Scientist: The target is a bacterial ferritin-like domain-containing protein, with this sequence: MVPSRNSSDKLIALLQLAYSGERAAAYAYRGHWQSVSDEHERDSIRGIEEDEWRHRQLVGEMLAGLGAEPNRRREVRATIIGRTLGLLCHVTGWLMPMYGAGKLESRNVKEYETAARLARDCGCVNLIDCLIEMAEVEWDHEKYFRSCVLSHRLGRRLSLWPQPPPRESIRSSYESESGGSLQDKSRNLCERATTGG

The starting nanobody, numbered sequentially along its chain, is: QVQLAETGGGLVQPGGARTLSCAASESIVGPIEEGWYRQAPGKPRELVAEINKGGYTEYGDSLKGRFTISRDNAANTVNLQMNNLAPEDTALYYCNAFITSKHKFRDYWGQGTQVTVSS

Computed backbone of the complex, before any changes:
Amino acid sequence: MVPSRNSSDKLIALLQLAYSGERAAAYAYRGHWQSVSDEHERDSIRGIEEDEWRHRQLVGEMLAGLGAEPNRRREVRATIIGRTLGLLCHVTGWLMPMYGAGKLESRNVKEYETAARLARDCGCVNLIDCLIEMAEVEWDHEKYFRSCVLSHRLGRRLSLWPQPPPRESIRSSYESESGGSLQDKSRNLCERATTGG
Amino acid sequence: QVQLAETGGGLVQPGGARTLSCAASESIVGPIEEGWYRQAPGKPRELVAEINKGGYTEYGDSLKGRFTISRDNAANTVNLQMNNLAPEDTALYYCNAFITSKHKFRDYWGQGTQVTVSS
């Protein structure tokens, strides 16, 4: 029994979850930025929606490269959940969508860090730098929403999720555990998607 | 491209006070979070103080009650008032701004200003 086969199955399962989760998040963020009136908040949250669609594209390419398909049942659920949350942003006020988004992003950071470790374990080295970059982007999203919640008087009374480690620790923690640099001069999937469109 | 410039560093006697100021090269519209960090020789960089877009502030645990961060929107500066300085406060102090620009989050750092508290 080869450990890389077990790690490949776990990686595929996590990427299928992430692929559908990105759809749900993207639809939710679309409703979210449409529901806020402040131009700078709309700009920031619209950018977050764009990042989620890009992450979904990248994860889909990773799944295809691994010979796997999205989970159809999760795709249906993600569409329903995402659109419902997007609509709810219009009636739940300003604070609750900001809080929910921040908590979600904190989880997403950990998910992409885990995916990177699984990719290492199964020898999928071409995915690792891209997965770490996605975790760093999700960290930026979490920081934004945490700051929004803390800017609100009632938000400061909420029990917040734990503060994340510094942004720099995402890459350095992985490099420390792996005993090497993440710089791979061969092919980087994130660079290809950015330039290729 | 935003550039941050720290001023106000220098030599200070123990028990003294000092105000650091961080100016941005262009007006930052809707900053998400701004702050001050410091790094003493041989130690990791640590949070000194941060202020978010709503004016909420947080401080490093080691700095209880002596430091105050504030934003001057008219001057477009973020200021750090340091009181009752001690030799252990000797460090390179960095300004930081986390902002959104063209749908992207940007993390800007100044080059740092040295504060040295004589022993």

Colleague: All structures and binding effects here are computed, and would need experiments to confirm them.

Scientist: Evaluate the effect of Y56→R, in the nanobody's CDR2, on affinity.

Colleague: Predicted affinity falls sharply. Y56 rests against target L150 and R156, while the arginine variant has no reliable pose. The substitution probably gives up useful ring contact and puts a positive charge beside another.

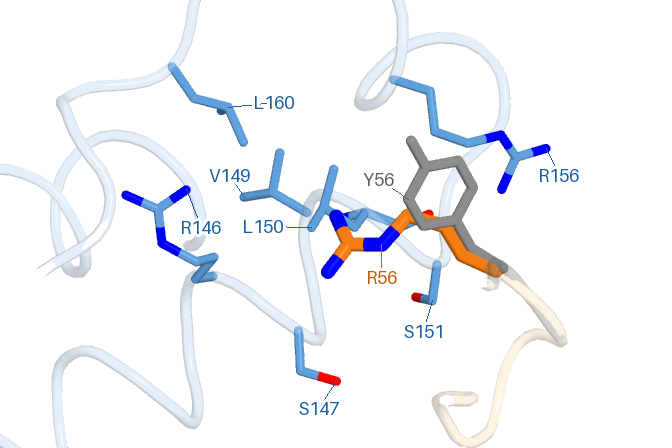
Y56→R laid onto the earlier pose near target L150 and R156, with the old side chain gray, the new one orange and target residues blue. Only one of the repeated predictions is pictured each time, with dashes for its possible hydrogen bonds; the discussion ignores those that don't recur across predictions.

Scientist: How would you rate E33→L, in CDR1?

Colleague: Most likely very harmful to binding. E33 lies against target K143 and forms a salt bridge with it. Leucine cannot pair with that charge, which may be why this variant has no well-defined placement.

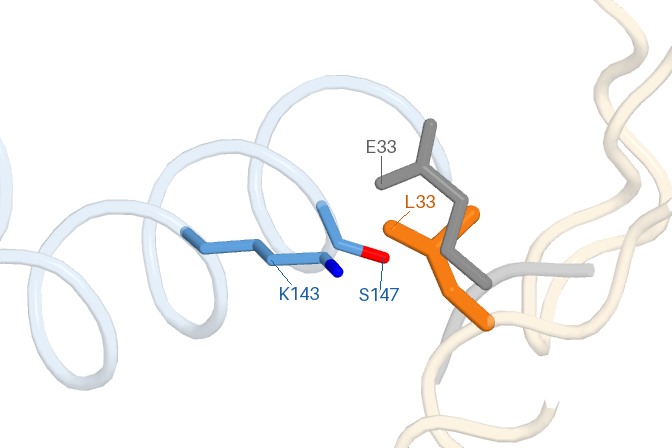
E33→L beside target K143 and S147.

Scientist: Does F98→M, in CDR3, outperform the reference, our best design so far?

Colleague: No, it is predicted to underperform badly. Both side chains touch target D140 and K143, so the contacts don't explain the drop. A rigid ring may fill this space better than a flexible chain.

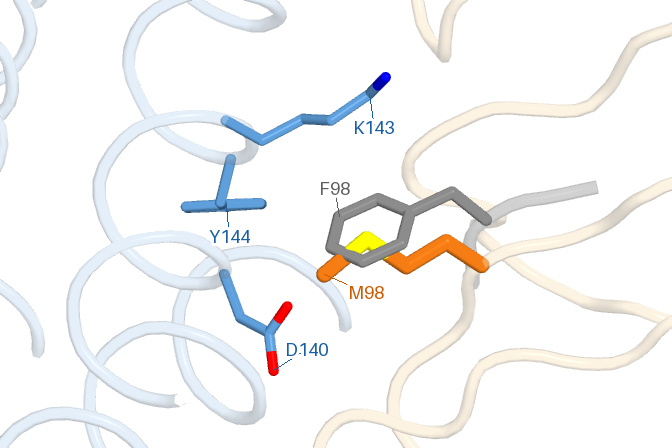
F98→M near target D140, K143 and Y144.

Scientist: If we swap in T100→N and H103→L, both in CDR3, does the binder hold on any differently?

Colleague: Not really; the predicted hold is about the same. Asparagine keeps threonine's hydrogen bond to target S44. Leucine still touches target D43 but loses histidine's hydrogen bonds to it, while binder E50 gains a salt bridge to target K143. Those changes may offset each other.

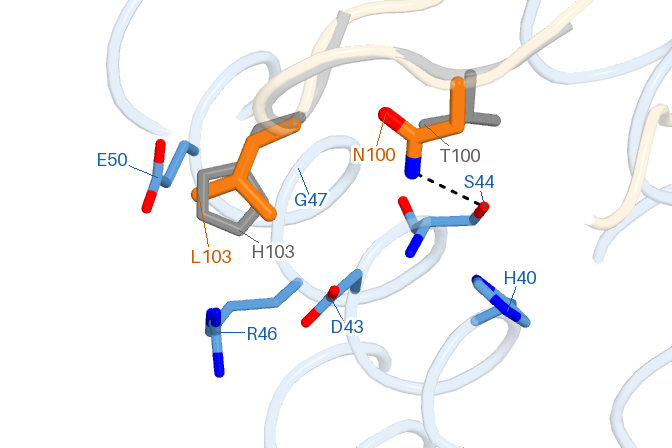
T100→N and H103→L around target D43 and S44.

Scientist: What are I32→N in CDR1 and F105→L in CDR3 likely to do to binding?

Colleague: Likely little. N32 preserves the contact with target Y144 and the backbone hydrogen bond to target S147, which needs no particular side chain. L105 loses phenylalanine's reach to target S44 but still meets I48, D140, H141 and Y144, so a smaller hydrophobic residue seems adequate in this pairing. We keep the starting design.

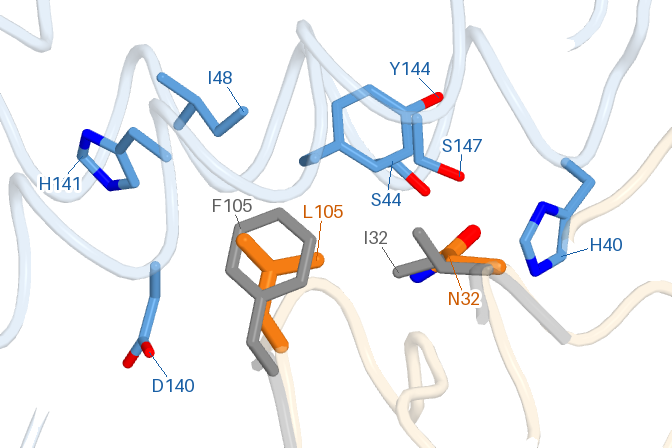
I32→N and F105→L near target I48, H141, Y144 and S147.

Scientist: How do N52→D and G54→S, in CDR2, affect affinity?

Colleague: Computed affinity drops steeply. N52 hydrogen-bonds to the backbone of target S147 and leans on S151, whereas aspartate only grazes S151. Serine loses glycine's faint contact with that same residue, and binder K53 loses its salt bridge to target E41. New contacts elsewhere apparently don't compensate. Aspartate's inability to donate a side-chain hydrogen bond may matter, but either substitution could be responsible.

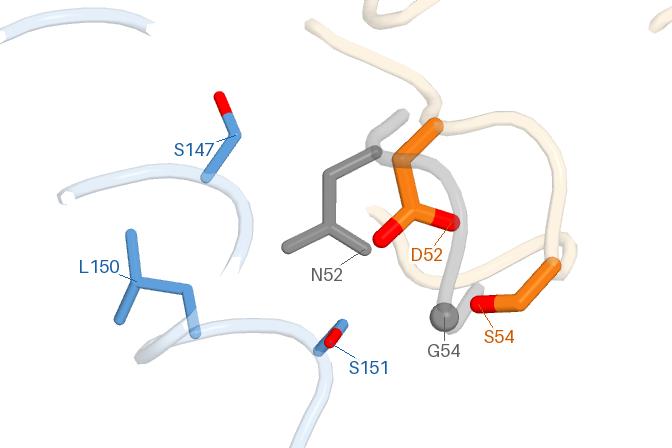
N52→D and G54→S beside target S147, L150 and S151.

Scientist: What is your rating of N52→Q together with Y56→R?

Colleague: Very harmful, most likely. No dependable pose emerges, so neither the old N52 contacts at target S147 and S151 nor those of Y56 at L150 and R156 can be followed. Y56→R alone gives a similar prediction, so we learn little about glutamine.

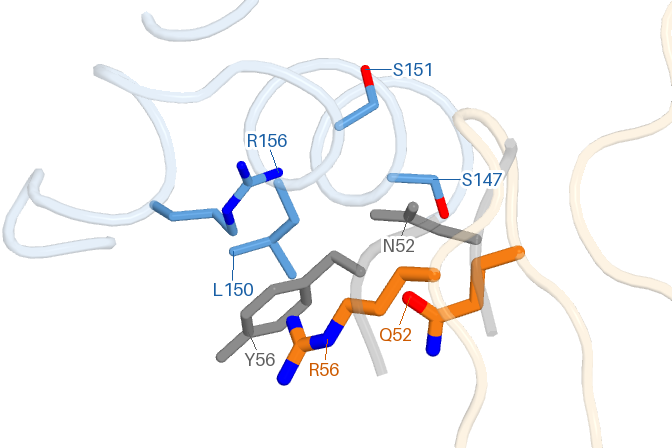
N52→Q and Y56→R near target S147, L150, S151 and R156.

Scientist: Does the variant with K53→L in CDR2 and F105→M in CDR3 beat the reference?

Colleague: No, it is predicted to bind far less well, and its placement is uncertain. Leucine cannot keep K53's salt bridge to target E41, and methionine replaces a ring nestled among target I48, H141 and Y144. Their effects can't be separated.

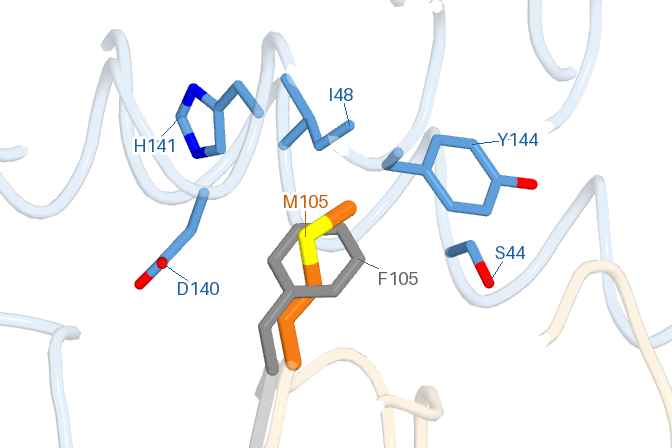
F105→M among target S44, I48, D140, H141 and Y144.

Scientist: With I32→L and Y56→H swapped in, does the grip change?

Colleague: Yes, it is expected to weaken greatly, and the variant has no trustworthy pose. Leucine changes the branching against target Y144, while histidine offers L150 and R156 a smaller, more polar ring. Position 32 has tolerated asparagine, so I suspect the loss of tyrosine, though that isn't isolated.

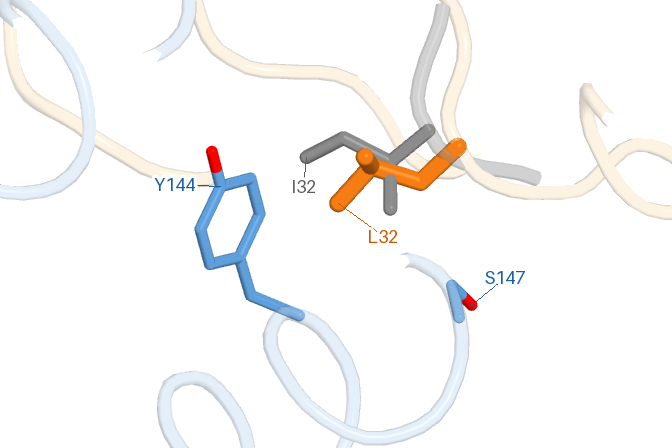
I32→L beside target Y144 and S147.

Scientist: What should we expect from E50→Y in CDR2 with S101→K in CDR3?

Colleague: Likely enhanced binding. E50 only brushes target K143, tyrosine lightly touches target R146, L150 and Q163, and neither residue at binder position 101 makes steady contact. Elsewhere, binder framework residue R45 gains a salt bridge to target E168, binder D107 meets target R167, and binder N52 now hydrogen-bonds to target S151. The benefit may be indirect, and neither substitution can take sole credit. This becomes the reference.

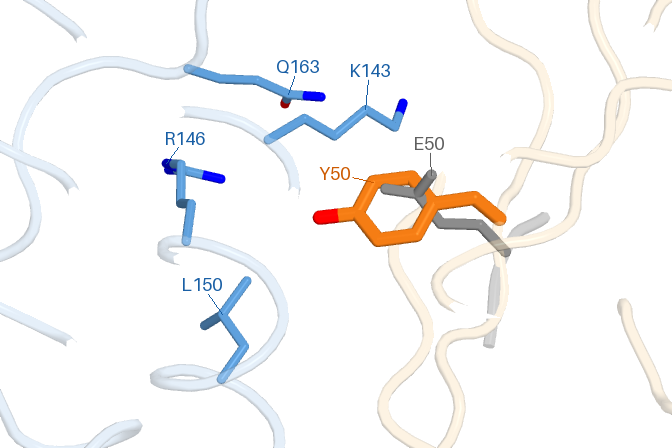
E50→Y near target K143, R146, L150 and Q163.

Scientist: Evaluate Y50→P with F98→I for affinity.

Colleague: Predicted affinity decreases greatly, with no credible pose. In the reference, F98 spans target W139, D140, K143 and Y144, a surface isoleucine may be too small to cover. Proline removes Y50's light contacts and could also distort the nanobody's strand.

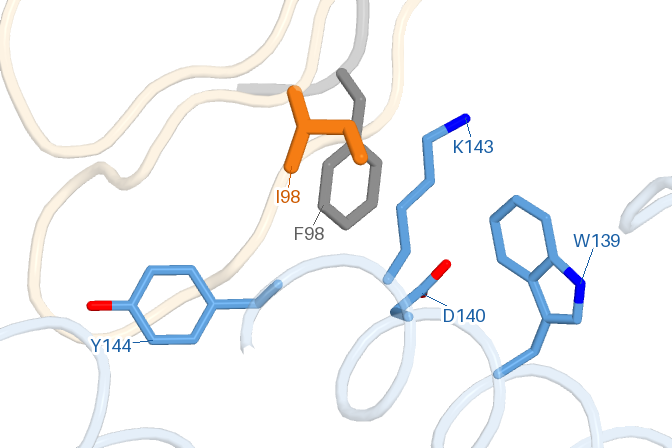
F98→I near target W139, D140, K143 and Y144.

Scientist: How does N52→L rate on its own?

Colleague: Beneficial, most likely. Asparagine's hydrogen bonds to target S147 and S151 give way to leucine lying across S147, L150 and S151. Binder E33 gains a hydrogen bond to target S147, while binder I32 and H103 lose backbone-mediated ones. Nonpolar contact around target L150 seems to suit this spot better than the amide does. We carry L52 forward.

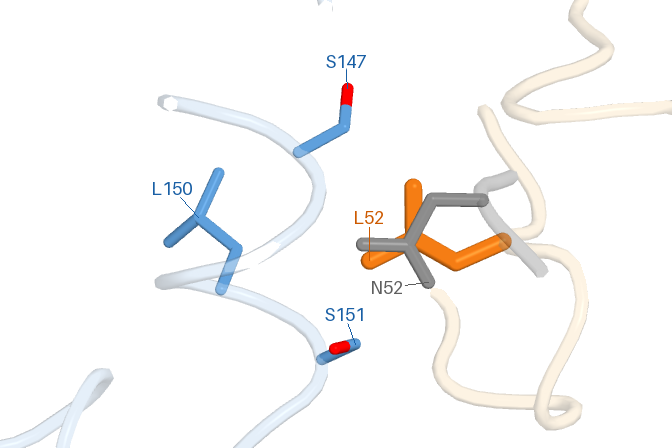
N52→L against target S147, L150 and S151.

Scientist: Does F105→P with D107→Y, in CDR3, outdo the reference?

Colleague: No, it falls far short in the predictions. Proline keeps target I48 and Y144 but loses S44, D140 and H141. Tyrosine turns aspartate's glancing contacts into firmer ones with target W139 and K143, including a hydrogen bond to the lysine. Those gains may not cover the lost ring and a constrained loop, though the substitutions aren't separated.

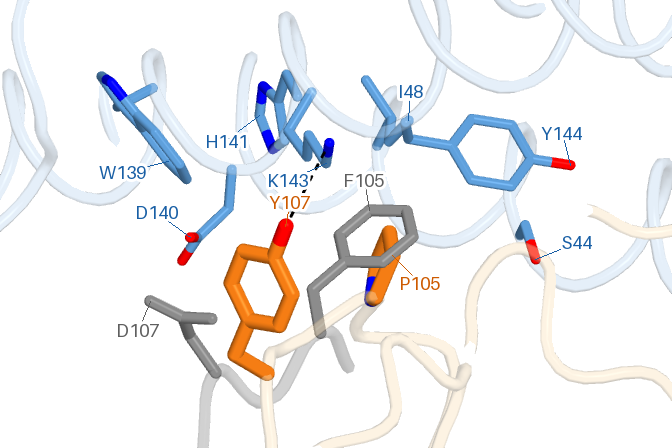
F105→P and D107→Y near target I48, W139, K143 and Y144.

Scientist: If we bring in G30→R in CDR1 and R106→G in CDR3, is the hold any different?

Colleague: Yes, it is predicted to hold on better. G30 has no steady contact, but arginine reaches target H40, lying against it and forming a hydrogen bond. The salt bridge from binder K53 to target E41 also returns. Position 106 makes no lasting contact either way, although glycine could alter the loop, so the credit stays with the pair. Both enter the reference.

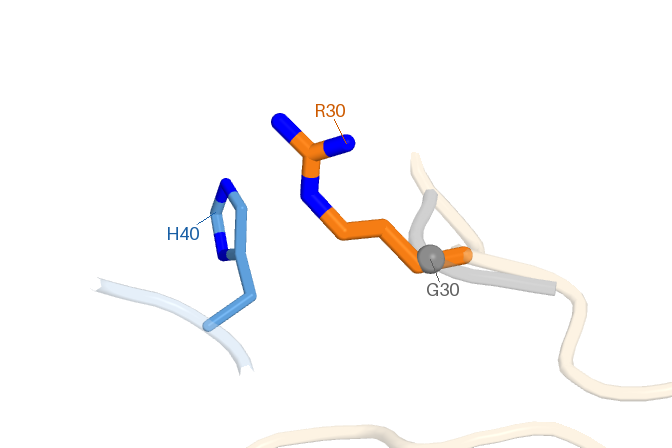
G30→R beside target H40.

Scientist: What are G54→V in CDR2 and H103→G in CDR3 likely to do?

Colleague: Likely nothing much to binding. Valine adds contact with target S151, where glycine has no steady partner. G103 loses histidine's hydrogen bond to target D43 and only skims D43 and G47. Binder K53's salt bridge to target E41 disappears too, so that bridge seems dispensable here.

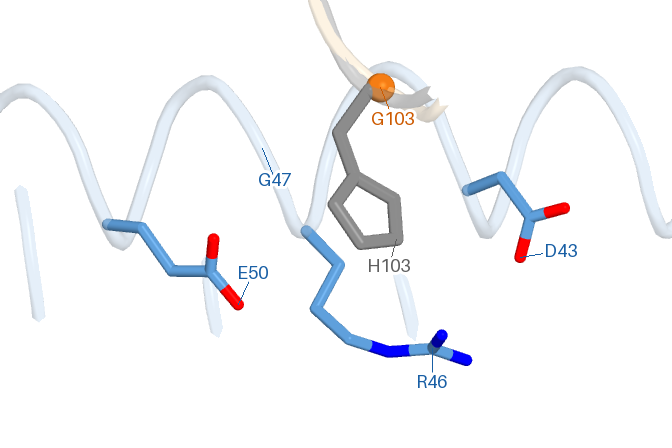
H103→G near target D43, R46, G47 and E50.

Scientist: And what is the effect of H103→G alone on affinity?

Colleague: None is discernible in the prediction. Again the hydrogen bond to target D43 goes, leaving faint contact with D43, S44 and G47. Histidine apparently contributes little, and the comparison suggests that V54 adds little overall. The reference stays.

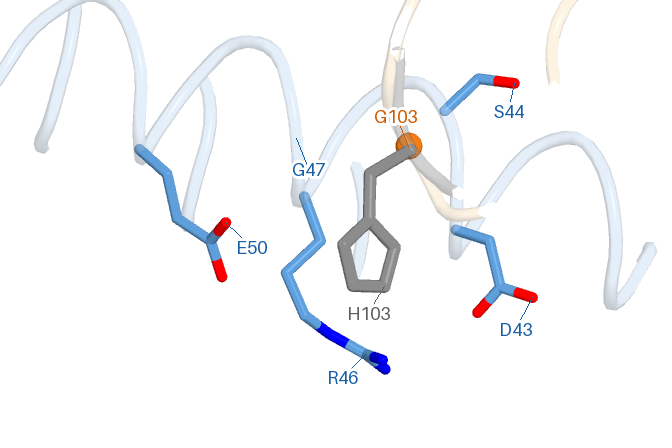
H103→G beside target D43, S44 and G47.

Scientist: How would you rate E33→N in CDR1 with I99→T in CDR3?

Colleague: Harmful, most likely. Asparagine keeps glutamate's contact with target K143 and its hydrogen bond to S147, but loses the salt bridge. Binder position 99 has no steady target contact before or after. The missing charge is a plausible cause, consistent with E33→L, though threonine could affect the loop.

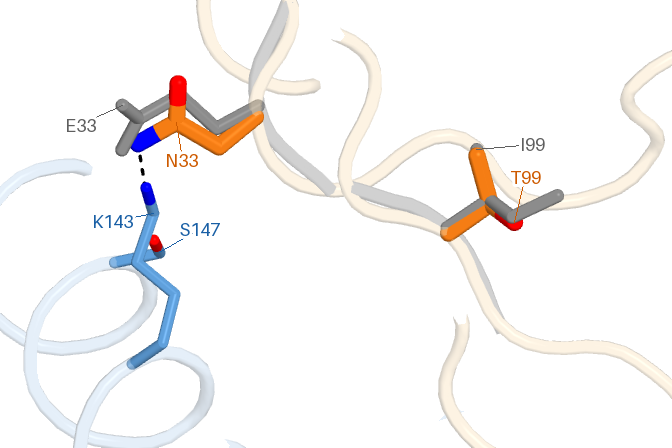
E33→N and I99→T, with target K143 and S147.

Scientist: Which design comes out best overall?

Colleague: The one carrying G30→R, E50→Y, N52→L, S101→K and R106→G. It has a confidently modelled interface and is predicted to bind far better than the start. Its sequence is: QVQLAETGGGLVQPGGARTLSCAASESIVRPIEEGWYRQAPGKPRELVAYILKGGYTEYGDSLKGRFTISRDNAANTVNLQMNNLAPEDTALYYCNAFITKKHKFGDYWGQGTQVTVSS

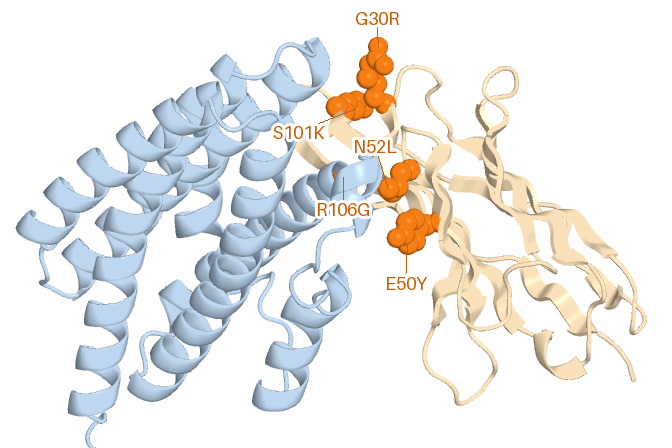
The final complex, with the target pale blue, the binder pale orange and side chains that differ from the start as orange spheres.

Scientist: So what does this target want from a binder?

Colleague: The predictions favor a core of large hydrophobic side chains on its helices: binder F98 against target W139, D140, K143 and Y144, and binder F105 against target I48, H141 and Y144. Leucine at 105 is tolerated alongside N32. In CDR2, they favor L52 over target L150 and S151, and Y56 against target R156. Binder position 33 appears to need a negative charge facing target K143.

Around that core, binder R30 reaches target H40, and binder R45, K53 and K104 pair with target E168, E41 and D51, though their individual worth is unproven. Binder position 103 is permissive, and 100 appears to accept either threonine or asparagine facing target S44.

The predictions argue against neutralizing E33 or replacing the rings at 56 and 98. They also disfavor variants with aspartate at 52, proline at 50 or 105, or methionine at 105, although each of those comes paired with another substitution.